# Minibinder edits against a Pentapetalae RRM protein

The target is an RRM domain-containing protein from Pentapetalae, possibly a single domain of it.

Target sequence: MTNSSVYVGNLHEGVNNRVLYDILIQAGYVIDLYIPYDMETNKHKGFAFVKYETKEIADYAVKLFSDIVILYEKTLKFAISRPMTTPNIPSRPSSNRRVYGK

Starting minibinder: GFSPKLLAKFFERVIYEWKKEGKKKGIKYDYVIIIFIKGNDLYIYLYAINVDTGEEESLAQVRVPNLTKKQEEEFIKAFKKIPVKEVKVIVIN

Predicted starting complex, target first:
Amino acid sequence: MTNSSVYVGNLHEGVNNRVLYDILIQAGYVIDLYIPYDMETNKHKGFAFVKYETKEIADYAVKLFSDIVILYEKTLKFAISRPMTTPNIPSRPSSNRRVYGK
Amino acid sequence: GFSPKLLAKFFERVIYEWKKEGKKKGIKYDYVIIIFIKGNDLYIYLYAINVDTGEEESLAQVRVPNLTKKQEEEFIKAFKKIPVKEVKVIVIN
């Protein structure tokens, strides 16, 4: 498995896919962005996973963003991660994942 | 590195999302961007100010490191295009 995925942590509850996408594209082309949500609370779990086009871009993103982006008074945390596997029969909506392409 | 255009777009997105949440609560905000120049770095801050109470909220802060003077000017130019109440530039020794 290529390590082209990045964990993004310490997310304020007000952070959504659109806000994250717009900062994440600074490092390179985003293939997939997934923010797990808790359907009972209708809030995300405070972290996300982004898949970049290549491992080199993912490594660059971690270096570029680490400890320099503060969003809603929380410093975003970045680390190389395994790709997020979506649980079988996830709570609605699986659309918490956005595929970004051409 | 960070792109002036894309980083300005990120800040516009943050403003848009905060404005939308404020509308749900019946709150109107003014938005202010402050750019500090310290050495070769830019520190870019975004605040929302409740127009009725004057209460300030810090929405975003980004450090853009290791810039040339030309690059600093490009960021400042891009951020001054954002339709906010004020974009203030402050040099720190």
């Amino acid at each position: 498995m290529t390590n082209s995925s990045v964990y993004v942590g310490n997310l304020h509850e007000g952070v959504n896919n659109r806000v994250l996408y717009d900062i994440l594209i600074q490092a390179g082309y985003v293939i997939d962005l997934y923010i797990p949500y808790d359907m009972e609370t209708n809030k995300h779990k405070g972290f996300a996973f982004v898949k970049y086009e290549t491992k080199e871009i993912a490594d660059y993103a971690v270096k570029l963003f680490s400890d320099i982006v503060i969003l809603y008074e929380k410093t975003l945390k970045f680390a190389i991660s395994r790709p997020m596997t979506t649980p079988n029969i996830p709570s609605r909506p699986s659309s918490n994942r956005r595929v970004y392409g051409k | 590195g960070f792109s002036p255009k894309l980083l300005a777009k990120f800040f516009e997105r943050v403003i848009y999302e905060w404005k939308k949440e404020g509308k749900k609560k019946g709150i109107k905000y003014d938005y202010v961007i402050i750019i500090f120049i310290k050495g070769n770095d830019l520190y870019i801050y975004l605040y929302a100010i409740n127009v009725d109470t004057g209460e300030e909220e810090s929405l975003a802060q980004v450090r853009v490191p290791n810039l040339t003077k030309k690059q600093e000017e490009e960021f400042i130019k891009a951020f001054k295009k954002i339709p906010v109440k004020e974009v203030k530039v402050i040099v720190i020794n």

All structures and binding outcomes described here are computed predictions rather than measurements.

## The N-terminal loop and strand 3

The first variant combines G1T in the binder's N-terminal loop with L59F in strand 3. G1 makes a backbone hydrogen bond to target Y60, while L59 pairs backbones with target Y72 and packs against it. Computed binding goes down sharply, so the starting design remains the incumbent. Both positions keep their contacts, but binder F10 loses target V19. Added bulk may shift the fit, though either edit could be responsible.

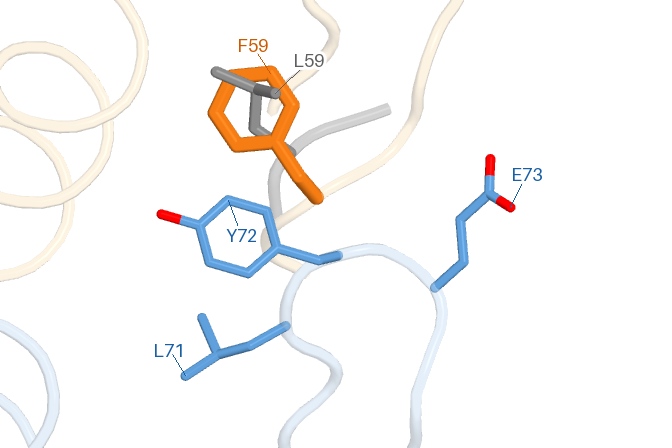
L59F beside target L71, Y72 and E73, with the old side chain gray, the new one orange and target residues blue. These views use one predicted model apiece and draw its polar contacts as dashes; the text follows the consensus of the predictions, so the two can differ.

## Helix 1 and its surroundings

S3T and E17Q come next. Loop residue S3 makes a backbone hydrogen bond to target Q26; E17, in helix 1, hydrogen-bonds to target N16, forms a salt bridge with R18 and packs against V19. The variant scores below the incumbent. T3 only grazes Q26, and neutral Q17 keeps N16 and V19 but gives up the salt bridge. Either loss could matter.

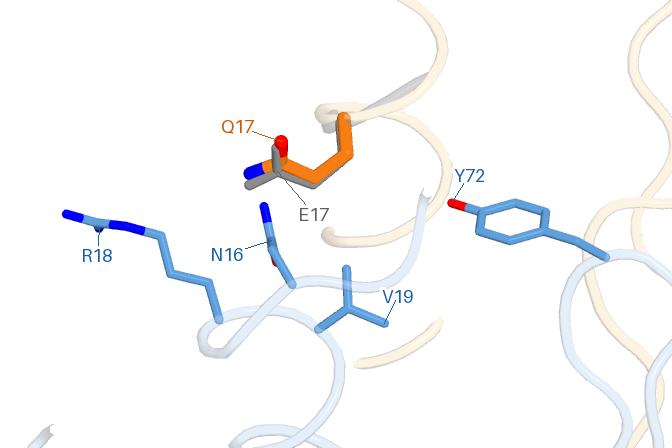
E17Q with target N16, R18, V19 and Y72.

K9R and F11Y both alter helix 1, where K9 only brushes target D22 and F11 has no consistent target contact. The pair is predicted to be beneficial and is carried forward. R9 packs against D22 and forms a salt bridge with it, while Y11 stays off the interface. Arginine's broad guanidinium group suits a carboxylate, a plausible source of the gain, although Y11 may contribute indirectly.

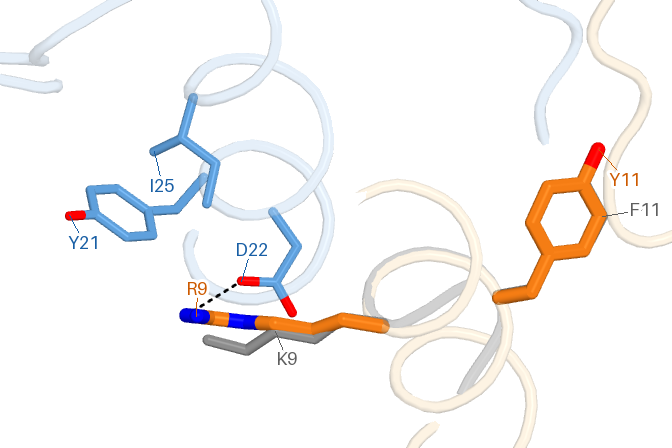
K9R and F11Y with target Y21, D22 and I25.

## Strand 3 and helix 2

P65K in strand 3 accompanies K69R in helix 2. Neither original residue touches the target consistently. Computed binding goes up, and this variant becomes the incumbent. K65 makes only glancing contact with target I68 and R69 has no steady partner, so the contacts do not explain the gain. Replacing proline may let the strand adopt a more suitable shape.

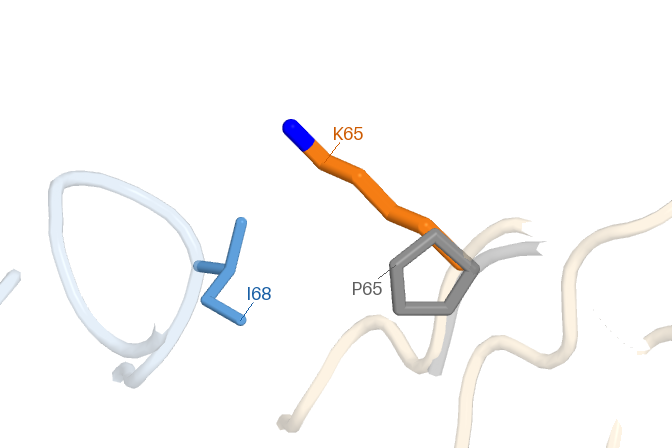
P65K near target I68.

## The binder's N-terminal segment and its neighbors

In helix 1, L7N replaces a leucine that lightly touches target I23 and Q26. Its companion, R13W, replaces an arginine that packs against target R18, V19 and D22, forming a salt bridge with D22 despite the like charge of R18 nearby. The variant scores far below the incumbent. No reliable binding pose emerges. Tryptophan cannot supply the salt bridge and asparagine is a weaker helix former than leucine, so both are suspects.

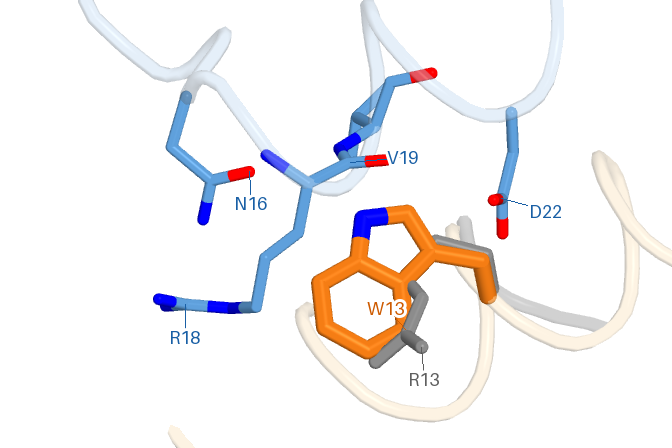
R13W, overlaid on the earlier design's pose, with target N16, R18, V19 and D22.

F2S changes only the loop phenylalanine, which packs against target Q26, L64, F65 and I68. The edit is predicted to be strongly deleterious. S2 merely skims Q26, Y60 and L64, and although binder L7 gains packing and a backbone hydrogen bond with Q26, this does not compensate. The ring probably anchors the loop on a largely hydrophobic patch that small, polar serine cannot cover.

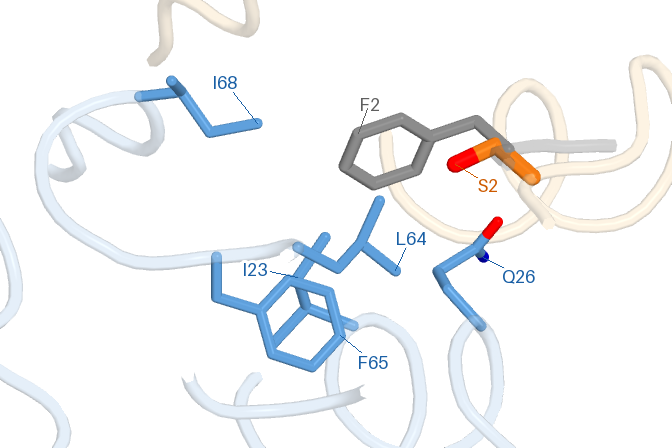
F2S with target I23, Q26, L64, F65 and I68.

S3E is paired with R9V. In the incumbent's model, S3 only grazes target Q26 and R9 only grazes target D22. Computed binding falls steeply. The variant cannot be placed on the target with confidence, and such light contacts explain little. Removing a positive charge and adding a negative one may be unfavorable near acidic D22, and valine is less suited to a helix.

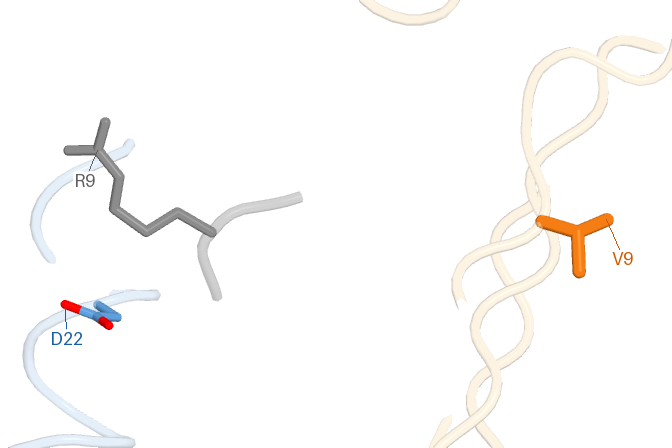
R9V, overlaid on the earlier design's pose, near target D22.

## Strand 3 with the loop and helix 1

G1A alters the residue whose backbone bonds to target Y60, and V62A shortens a strand 3 residue that lightly touches target I68 and V69. Together they are predicted to impair binding severely. A1 retains the hydrogen bond, A62 grazes only I68, and binder R63 stops packing against I68. Valine favors strands more than alanine does, so strand 3 may lose support, but an effect of G1A cannot be excluded.

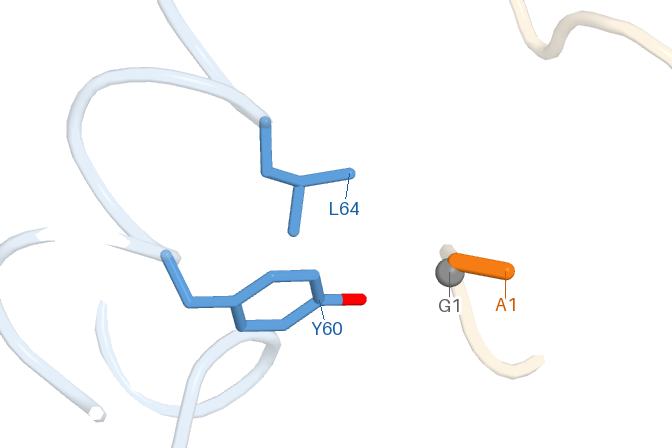
G1A with target Y60 and L64.

The next edits are K20Q, at a helix 1 lysine close to the like charge of target R18, and A60E, at a strand 3 alanine just touching target I70 and L71. This variant scores far below the incumbent. Its pose is too uncertain to read contacts from. A larger, charged side chain beside hydrophobic residues could outweigh any relief of repulsion at position 20.

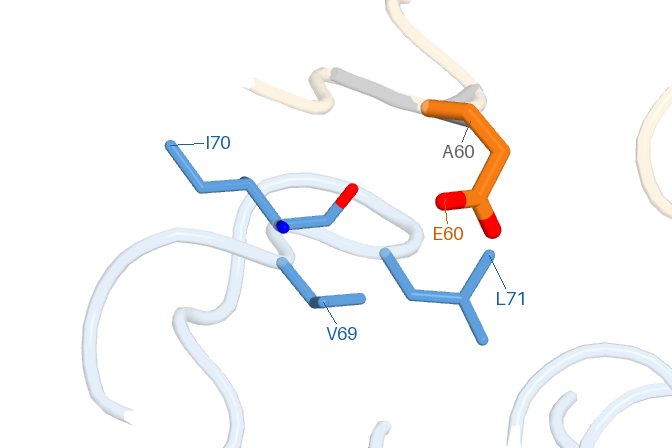
A60E, overlaid on the earlier design's pose, with target V69, I70 and L71.

E17Y arrives with R63E. E17 engages target N16, R18 and V19, while R63 pairs backbones with target I68 and packs against it. Computed binding goes down by a wide margin. Y17 packs against the same residues but loses the hydrogen bond and salt bridge; E63 keeps its I68 contacts. Binder F2 gains target I23, and binder K20 no longer lies near R18. The lost polar contacts may be costly, as may a new acid near target D67.

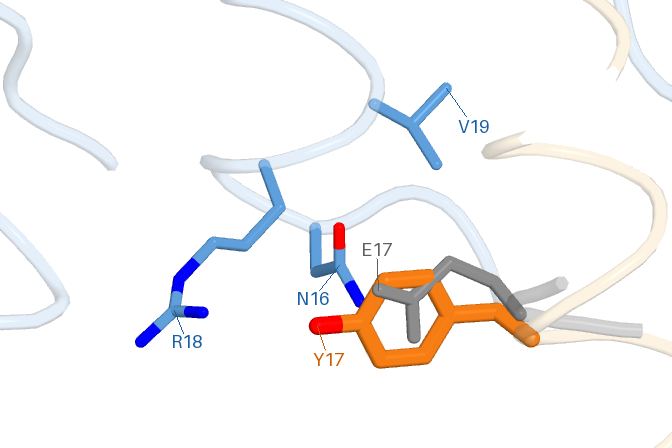
E17Y with target N16, R18 and V19.

## The strand pairing and helix 2

Q61I acts alone on a strand 3 glutamine that pairs backbones with target I70 and packs against it. The edit is predicted to improve binding and joins the incumbent. I61 preserves both interactions. Binder R63 gains a salt bridge with target D67 and binder K65 packs against D67, while binder F2 loses target I68. Isoleucine favors strand geometry and offers I70 a hydrophobic neighbor, which likely steadies the pairing.

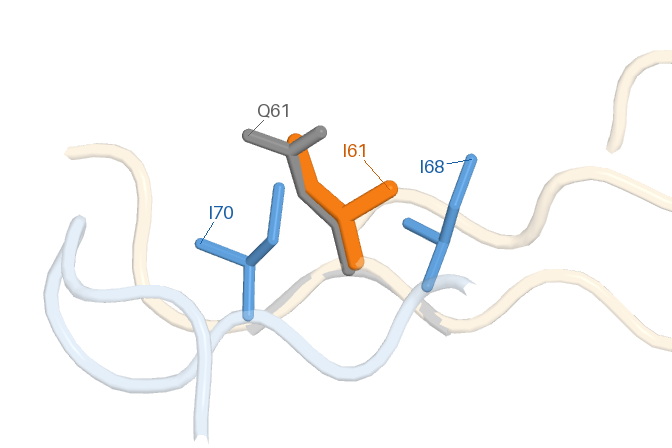
Q61I with target I68 and I70.

K70R exchanges a helix 2 lysine that has no lasting target contact. It is predicted to be neutral, and the incumbent stays. The arginine also finds no partner, as might be expected of a charge-preserving edit away from the interface.

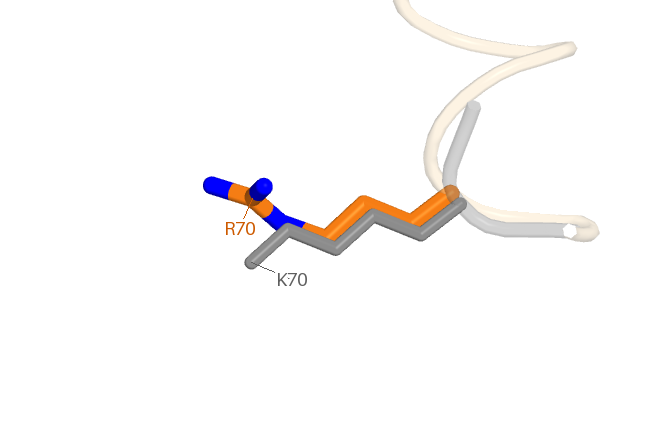
K70R, with no target residue close enough to draw.

R63A trims the arginine that now forms a salt bridge with target D67 alongside its backbone pairing and packing with I68. Computed binding is essentially unchanged, so the incumbent keeps R63. A63 holds the I68 contacts without the salt bridge; binder K65 loses D67 and binder F2 regains I68. The D67 contacts therefore seem dispensable, and probably do not explain the benefit of Q61I.

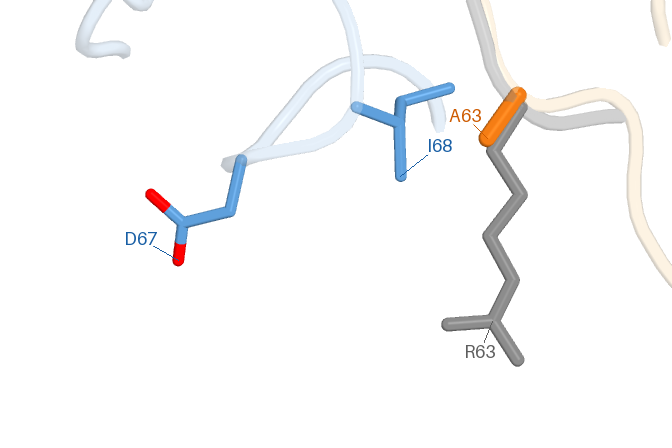
R63A with target D67 and I68.

## The target-facing side of helix 1

S3N and E17D revisit the serine whose backbone bonds to target Q26 and the glutamate that meets target N16, R18 and V19. The variant scores below the incumbent. N3 keeps its bond, and D17 keeps the hydrogen bond and salt bridge but no longer packs against V19. Binder R13 loses packing with target D22, while binder L6 gains target I25. Glutamate's length may matter as well as its charge, though every edit here so far has come with another.

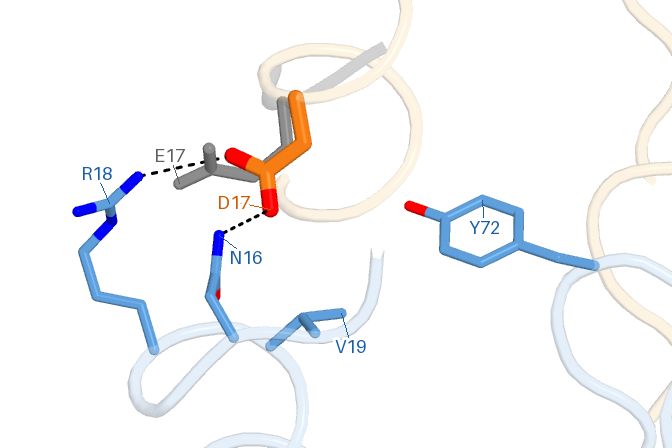
E17D with target N16, R18, V19 and Y72.

F10N and R13Y replace neighbors on one helical face. F10 packs against target V19, D22, I23 and L71, and R13 contacts R18 and V19 and forms a salt bridge with D22. The combination is predicted to be highly deleterious. It yields no dependable pose, plausibly because a hydrophobic anchor and a charge pair disappear together.

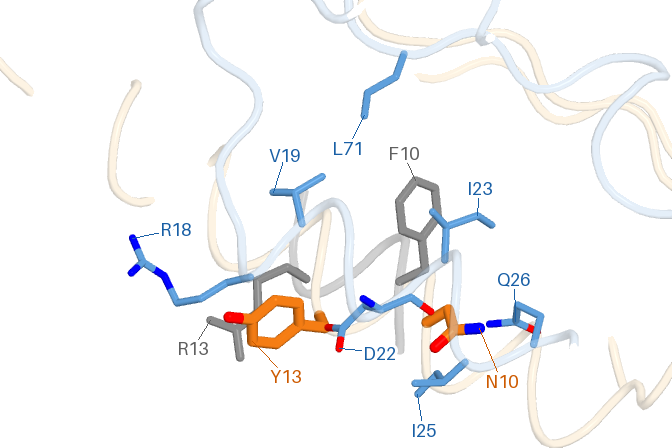
F10N and R13Y, overlaid on the earlier design's pose, with target R18, V19, D22, I23, I25, Q26 and L71.

L6F enlarges a residue whose backbone bonds to target Q26, and F10Y adds a hydroxyl to the ring lying against target V19, D22, I23 and L71. Computed binding drops heavily. With no trustworthy pose, the cause is uncertain: the hydroxyl may fit poorly in this mostly nonpolar site, or F6 may crowd the helix against the target.

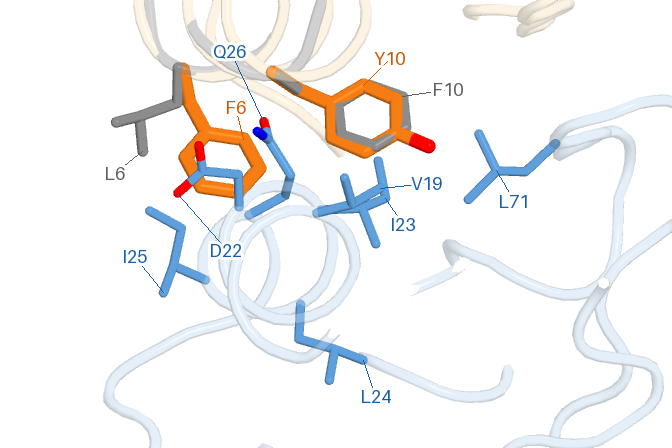
F10Y and L6F, overlaid on the earlier design's pose, with target V19, D22, I23, L24, I25, Q26 and L71.

L7V shortens the leucine that skims target I23 and Q26, and E17P replaces the glutamate contacting target N16, R18 and V19. The variant scores far below the incumbent. Its placement on the target is unresolved. Proline removes the charge and disrupts helical hydrogen bonding, and valine also disfavors helices, so helix 1 may be distorted.

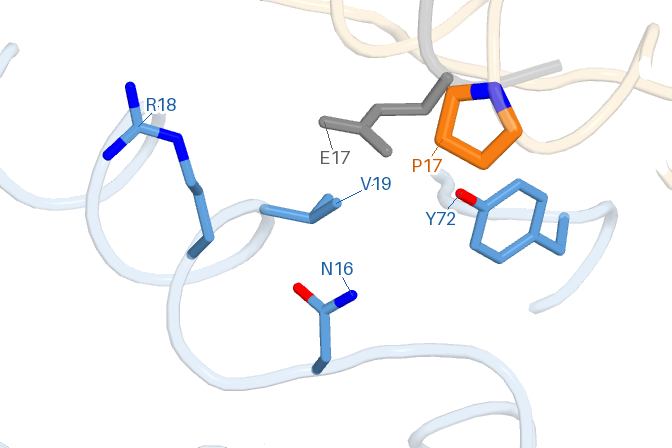
E17P with target N16, R18, V19 and Y72.

## The resulting design

The best design carries K9R, F11Y, Q61I, P65K and K69R. It scores far above the starting design, and its interface is predicted with confidence.

Final sequence: GFSPKLLARFYERVIYEWKKEGKKKGIKYDYVIIIFIKGNDLYIYLYAINVDTGEEESLAIVRVKNLTRKQEEEFIKAFKKIPVKEVKVIVIN

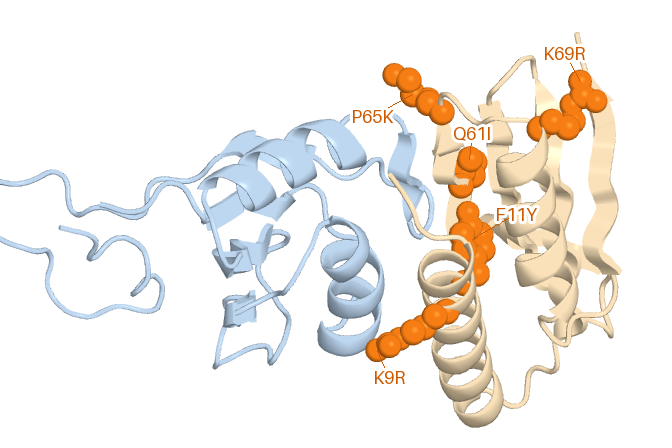
The final complex, with the target pale blue, the binder pale orange and side chains that differ from the start as orange spheres.

## What the target wants

The predictions favor a binder that covers the target's helical surface with its N-terminal loop and helix 1, while pairing with the target's strand. Single edits give the clearest evidence: a large hydrophobic ring at binder position 2 against target L64 and F65, and a strand-forming, nonpolar isoleucine at position 61 against target I70.

Paired edits suggest, less firmly, keeping binder F10 against target V19, I23 and L71, arginines at 9 and 13 for target D22, and glutamate at 17 to reach target N16, R18 and V19. Binder V14 and W18, never edited, add hydrophobic packing against target Y72.

Binder positions 59, 61 and 63 pair backbones with target Y72, I70 and I68. Position 63 tolerates alanine, so its salt bridge appears optional. The predictions argue against a small polar residue at binder position 2. More tentatively, they disfavor polar groups at 10, a large charged side chain at 60, loss of the charges facing target D22 and R18, and residues that weaken helix 1 or strand 3.